The starting design is an 80-residue minibinder with two helices, modelled against the flagella synthesis protein FlgN from Pseudoteredinibacter.

Target sequence: MSNPLARENQNKRAASASTLAIADLVDQDLTSSLALLHLLEKEQEALQERDHEYLRELLEEKTSLLNTLDAGSVQRAEILRELQQPNDQYAWESLIDAMGDADLKDHWQSLKDTIAQCQQLNEINGKIIARSQQTVQSLMQLLRGQDANQNLYTASGQTNSSGSINSSAIQA

Starting design: MKIDSFGWREFYIQLYENIFFLLELILAVILFELIEELKKTDGKESEKVIEKAIDKFKDIEKEWKKLRKEIKEWIKKFLR

Predicted starting complex, target first:
């Protein structure tokens, strides 16, 4: 006859081990997401200053943080699988709520808020990157404009005042 | 594709996209600076300018190889 008290204690130990794993994972992800937020702020500054050497250094750190955050997502999925829960946010938040740990709940909310801030800043940085790409392309076209007038004339093989070739043949 | 209902994997994809676009921007800046310097330099100095630009390009190639590896690992995770 199995000891009911021993079985109940084993269940409590397993639940306690899962609780510590969830709390540790949330804290790790919060730390990583805060580092990513600081990195994205530095990236925005480096983009505005056109410091491409510093931008390369930030890329290496960003890739490392992404690897860490992705590993955290894998660990969340594994915890949910072990508890026979679906891999979704509702199931994860239900686990956190059921634990009744106010600090864990606050840290999870802070993590969600930090990820949202990172997403907003990444969207802004993406727009800065796109504008900077357009600026560099415009500068490259200005450099080619002097050569394109010579090339356009050579490609036509004759002096032609017709506008059908293109407007770059028209001098300002 | 929404494999992760947390919505964070879409955010991670956006971060990888911006890493890719940033690498393209850095390459474009290096090439523009190379052309600008070549217009100002003569024979032997031009060789040094080109060699410096090649070194910068090799660093960017390394980051692109890392990015491709990360994308491949992401695809494997989605297929599980």
């Amino acid at each position: 006859m199995s000891n009911p008290l021993a079985r109940e204690n084993q269940n409590k130990r397993a639940a306690s081990a899962s609780t510590l794993a969830i709390a540790d994972l949330v804290d790790q992800d919060l730390t990583s997401s805060l580092a990513l937020l600081h990195l994205l702020e530095k990236e925005q500054e480096a983009l505005q200053e056109r410091d491409h050497e510093y931008l390369r250094e930030l890329l290496e750190e960003k890739t490392s943080l992404l690897n860490t955050l992705d590993a955290g997502s894998v660990q969340r999925a594994e915890i949910l699988r072990e508890l026979q829960q679906p891999n979704d946010q509702y199931a994860w938040e239900s686990l956190i709520d059921a634990m009744g740990d106010a600090d864990l709940k606050d840290h999870w909310q802070s993590l969600k808020d930090t990820i949202a801030q990172c997403q907003q800043l990444n969207e802004i940085n993406g727009k800065i990157i796109a504008r900077s790409q357009q600026t560099v392309q415009s500068l490259m076209q200005l450099l080619r404009g002097q050569d394109a007038n010579q090339n356009l004339y050579t490609a036509s093989g004759q002096t032609n005042s017709s506008g059908s070739i293109n407007s770059s043949a028209i001098q300002a | 594709m929404k494999i992760d209902s947390f919505g964070w994997r879409e955010f991670y994809i956006q971060l990888y996209e911006n890493i890719f676009f940033l690498l393209e921007l850095i390459l474009a800046v290096i090439l523009f600076e190379l052309i600008e310097e070549l217009k100002k330099t003569d024979g032997k100095e031009s060789e040094k300018v080109i060699e410096k630009a090649i070194d910068k390009f090799k660093d960017i190639e390394k980051e692109w190889k890392k990015l491709r590896k990360e994308i491949k690992e992401w695809i494997k995770k989605f297929l599980r």

All structures and effects on binding here are computed, not measured.

The binder's first helix supplies most of the interface. Its W8 and F11 rest against target residues around I115, its Y12 and N18 hydrogen bond to target S73 and N122 respectively, and a hydrophobic stripe continues past target L59 and L55 to M140 and L143. The second helix meets a more polar edge running from target R56 to V74.

## Trial 1: I26L

If the binder undergoes I26L, its complex with the target is predicted to form more readily. In the first helix, leucine keeps isoleucine's contacts with target H52 and R56 but gives up L55. The contacts do not explain the gain, though leucine's greater preference for helices may contribute. This variant becomes the running best.

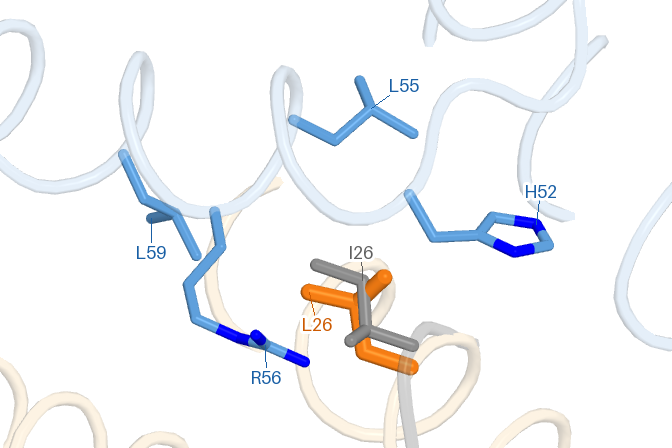
I26L beside target H52, L55, R56 and L59, with the old side chain gray, the new one orange and target residues blue. Only one of the repeated predictions is pictured each time, with dashes for its possible hydrogen bonds; the description keeps to bonds found in a majority of the models.

## Trial 2: F6W and L22F

Were the binder to take on F6W and L22F, the expected result would be weaker binding. In a binder loop, W6 retains target D88, Q89 and W92 but trades R76 for a hydrogen bond to N87. Binder F22 adds target R56 to leucine's contacts with L55 and L59. Either larger side chain may fit less well, but their effects cannot be separated. Neither is kept.

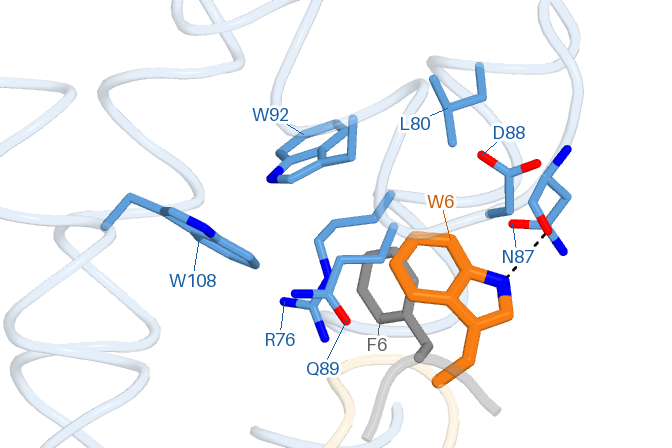
F6W with target R76, N87, D88, Q89 and W92.

## Trial 3: F32Y

Provided F32Y is present, the binder's modelled hold on the target stays about the same. Either ring lies against target L139, M140 and L143, and the added hydroxyl gains no hydrogen bond to the target. The running best retains F32.

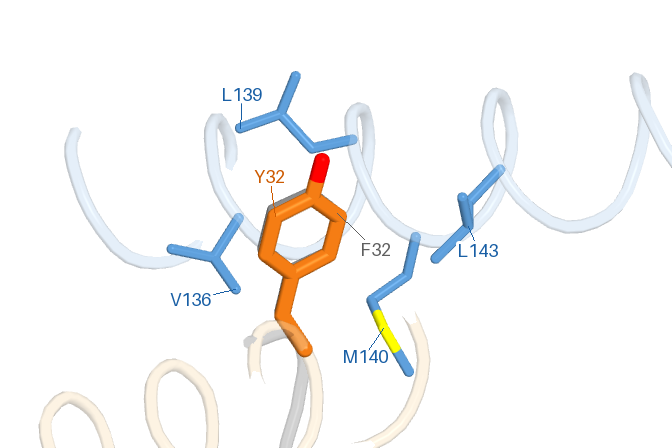
F32Y with target V136, L139, M140 and L143.

## Trial 4: E36A

For E36A, the predicted binding verdict is neutral. Glutamate and alanine alike only graze target L143 from late in the first helix, so the charge appears to contribute little. The change is not carried forward.

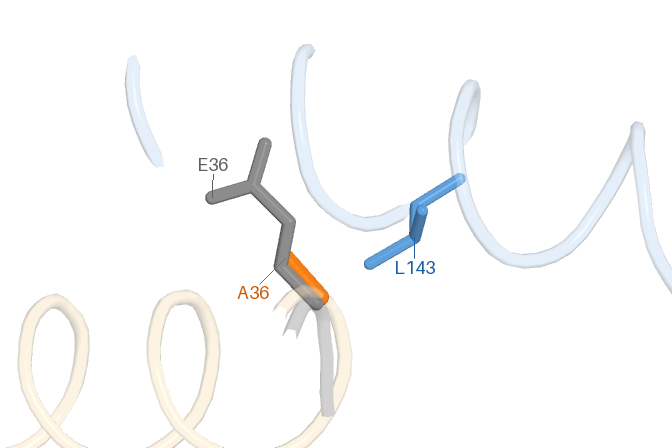
E36A beside target L143.

## Trial 5: L22W

Binding-wise, the L22W variant is predicted to be severely impaired. Tryptophan reaches target L47 and I129 in addition to leucine's partners, L55 and L59. However, the binder shifts, and its Y12 loses hydrogen bonds to target S73 and the L69 backbone. The bulky ring probably cannot fit here without displacing the helix. The running best keeps L22.

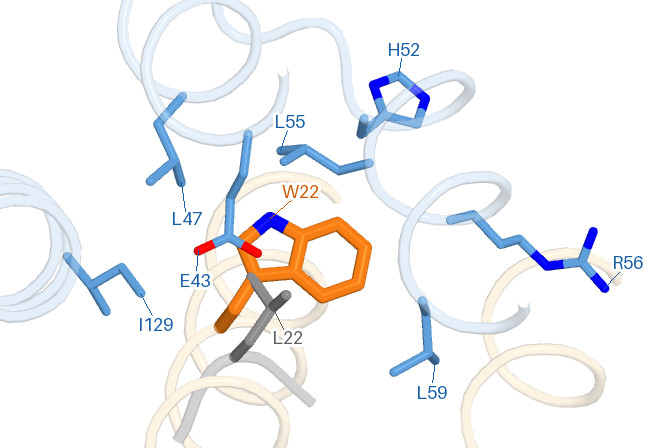
L22W among target L47, L55, L59 and I129.

## Trial 6: N18M and L25A

If the binder undergoes N18M and L25A, the complex is expected to form far less readily. Previously, binder N18 hydrogen bonds to the side chain and backbone of target N122, while binder L25 lies against target I129 and S132. The variant cannot be placed reliably, so its contacts are unknown. Methionine lacks asparagine's amide and alanine offers less hydrophobic surface, so either could be responsible. Both are dropped.

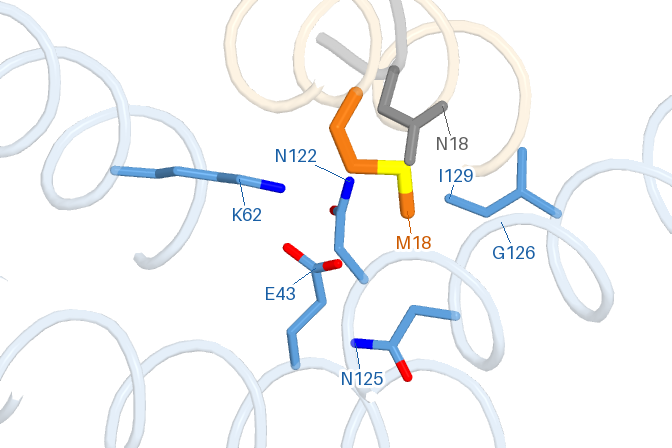
N18M with target N122, N125, G126 and I129.

## Trial 7: F6K and I60R

Were the binder to take on F6K and I60R, the result would be a large loss of predicted binding. Binder F6 nestles among target R76, D88, Q89 and W92, and binder I60 leans on target R56. Neither replacement holds a lasting contact, and the binder moves. Each puts a positive charge where a hydrophobic group met an arginine, a plausible cost at either site. The running best stands.

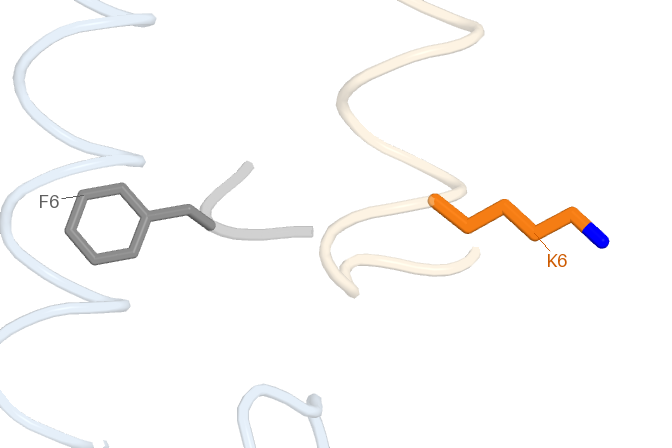
F6K with the old binder laid onto the new pose and no target residue near enough to draw.

## Trial 8: I35F

With I35F present, the computed hold on the target is essentially unchanged. Isoleucine touches target M140 and L143, whereas phenylalanine touches only M140. The extra bulk seems tolerated but unproductive at this end of the first helix, and it is not adopted.

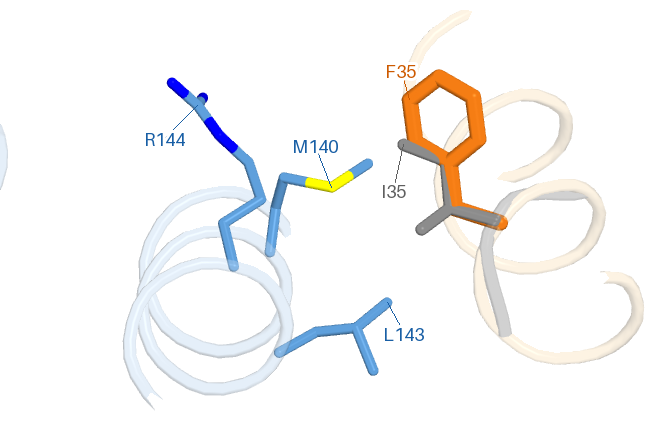
I35F with target M140, L143 and R144.

## Trial 9: L15Y

For L15Y, the modelled binding verdict is unfavorable. Leucine sits between target L66 and N122. Tyrosine keeps L66 and adds target L36 and K62, including a hydrogen bond to the K62 backbone, but leaves N122. Nearby, binder F11, Q14 and I19 each lose a contact, suggesting that the long polar ring unsettles its neighbors. The change is discarded.

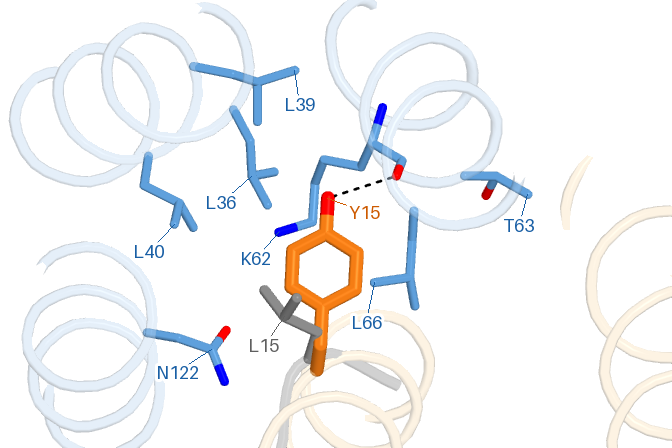
L15Y among target L36, K62, L66 and N122.

## Trial 10: Y12F and E24Y

In predicted binding, the variant with Y12F and E24Y is impaired. Without its hydroxyl, binder residue 12 loses hydrogen bonds to target S73 and the L69 backbone. It also leaves target D70, though it still touches L66 and L69. Binder Y24 settles against target Q133, which glutamate only brushed. The missing hydroxyl may matter, but neither change is tested alone. Neither is retained.

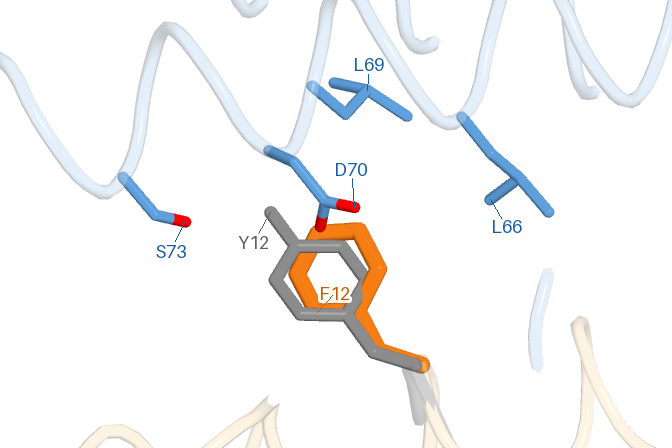
Y12F with target L66, L69, D70 and S73.

## Trial 11: F11V and K40Y

If the binder undergoes F11V and K40Y, the complex is predicted to form about as readily. Valine keeps target I115 and Q119 but no longer reaches L36 or C118, and binder position 40 has no consistent partner in either form. Binder Y12 also loses both hydrogen bonds here, which cautions against blaming their loss alone for the previous trial. The running best is unchanged.

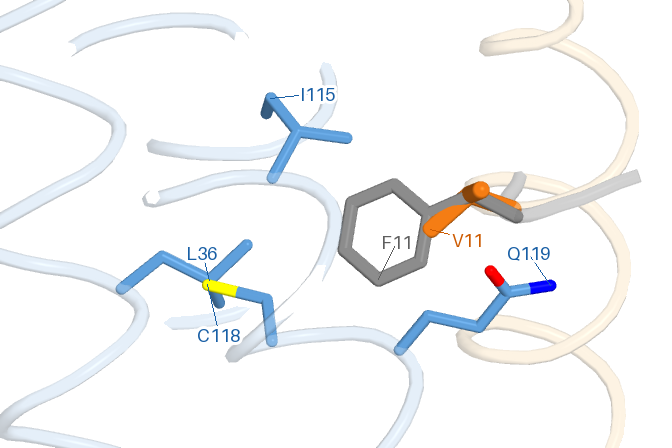
F11V with target L36, I115, C118 and Q119.

## Trial 12: L15I and K77Y

Were the binder to take on L15I and K77Y, computed binding would show little change. Isoleucine preserves leucine's contacts with target L66 and N122 and adds L36 and K62. On the second helix, tyrosine forfeits lysine's salt bridge to target D70 and its contact with V74. The changes may each be harmless or may offset one another. Neither is carried forward.

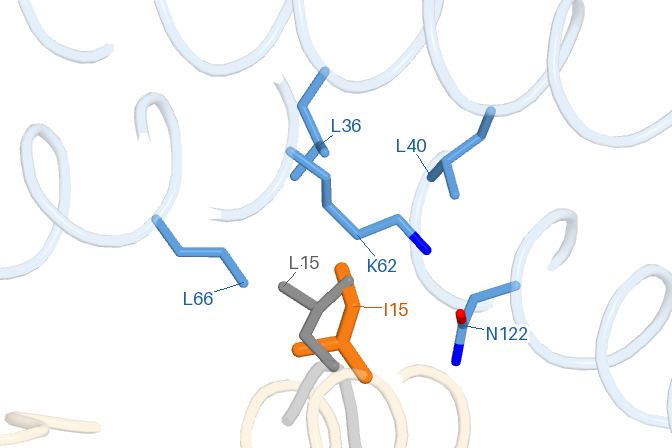
L15I among target L36, L40, K62, L66 and N122.

## Trial 13: L31Y and E63Y

Provided L31Y and E63Y are present, the binder's hold is predicted to tighten. Binder position 31 touches target M140 before and after. On the second helix, E63 places a negative charge near target E60, whereas Y63 lies against target R56, L59 and E60 and hydrogen bonds to T63. Replacing repulsion with packing is a plausible explanation, although the gain can be assigned only to the pair. Both join I26L in the running best.

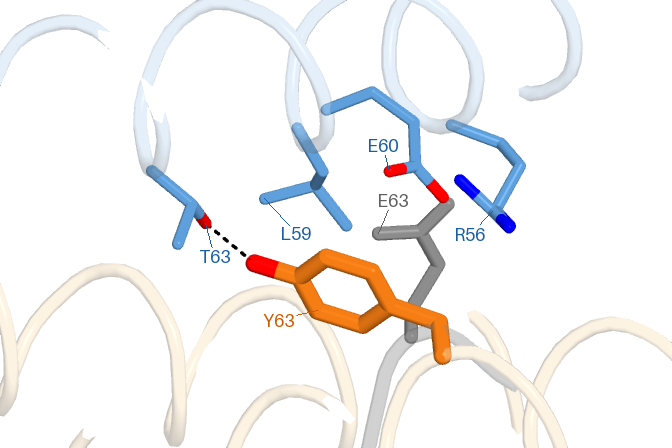
E63Y with target R56, L59, E60 and T63.

## Trial 14: F57V

For F57V, the computed binding verdict is neutral. Neither side chain at this second-helix position engages the target consistently, which probably accounts for the tolerance. The running best keeps F57.

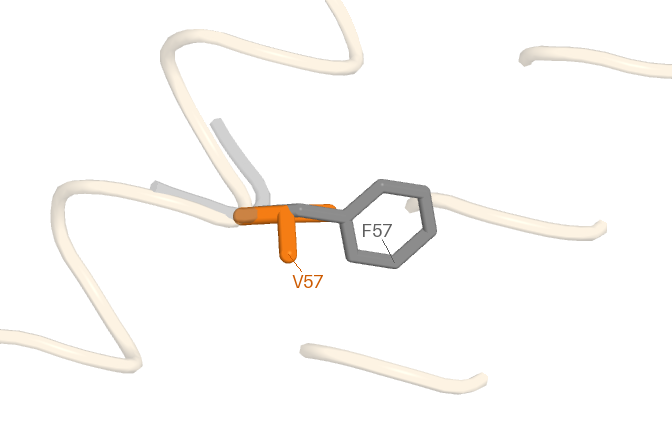
F57V, with no target residue close enough to show.

## Trial 15: L22A

Binding-wise, the L22A variant is modelled as roughly unchanged. Alanine keeps target L59 and loses L55, which binder L26 now touches. Set beside the tryptophan result, this suggests that position 22 tolerates lost volume much better than added bulk. The change is not kept.

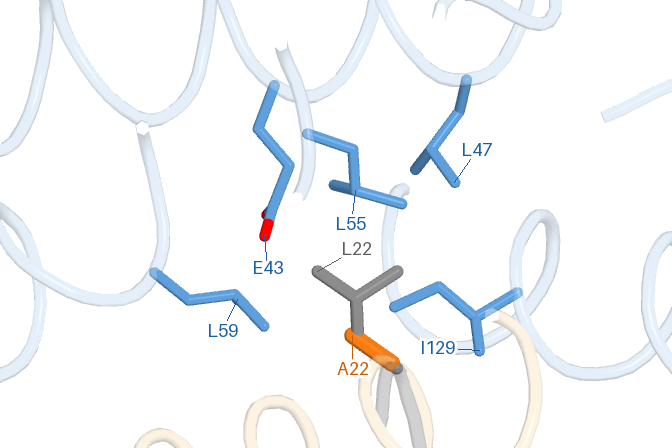
L22A among target L47, L55, L59 and I129.

## The final design

The best design overall carries I26L, L31Y and E63Y: MKIDSFGWREFYIQLYENIFFLLELLLAVIYFELIEELKKTDGKESEKVIEKAIDKFKDIEKYWKKLRKEIKEWIKKFLR

Its predicted binding is far better than that of the starting design, and its interface is modelled with confidence.

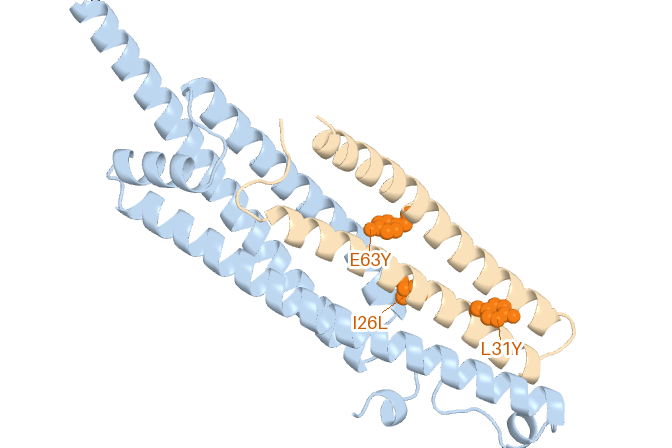
The final complex, with the target pale blue, the binder pale orange and side chains that differ from the start as orange spheres.

## What the predictions favor

Against FlgN, the predictions favor a long hydrophobic helix face with a few polar anchors. In the final model, binder F6, W8 and F32 supply aromatic packing near the two ends, Y12 and N18 supply hydrogen bonds, and L25 and I60 keep their hydrophobic side chains. Retaining F6, Y12, N18, L25 and I60 is prudent, although the evidence comes from paired changes, and W8 is untested. The middle of the face suits aliphatic residues: leucine or possibly isoleucine at binder position 15, leucine or alanine at 22, and leucine at 26. Tyrosines at 31 and 63 are favored together, with the latter replacing an acid near target E60.

The predictions argue against tyrosine at binder position 15, tryptophan at 22, and positive charges introduced together at 6 and 60. The changes tried at 11, 32, 35, 36, 40, 57 and 77 offer no evident gain. In the middle of this interface, a larger side chain can touch more of the target and still weaken predicted binding.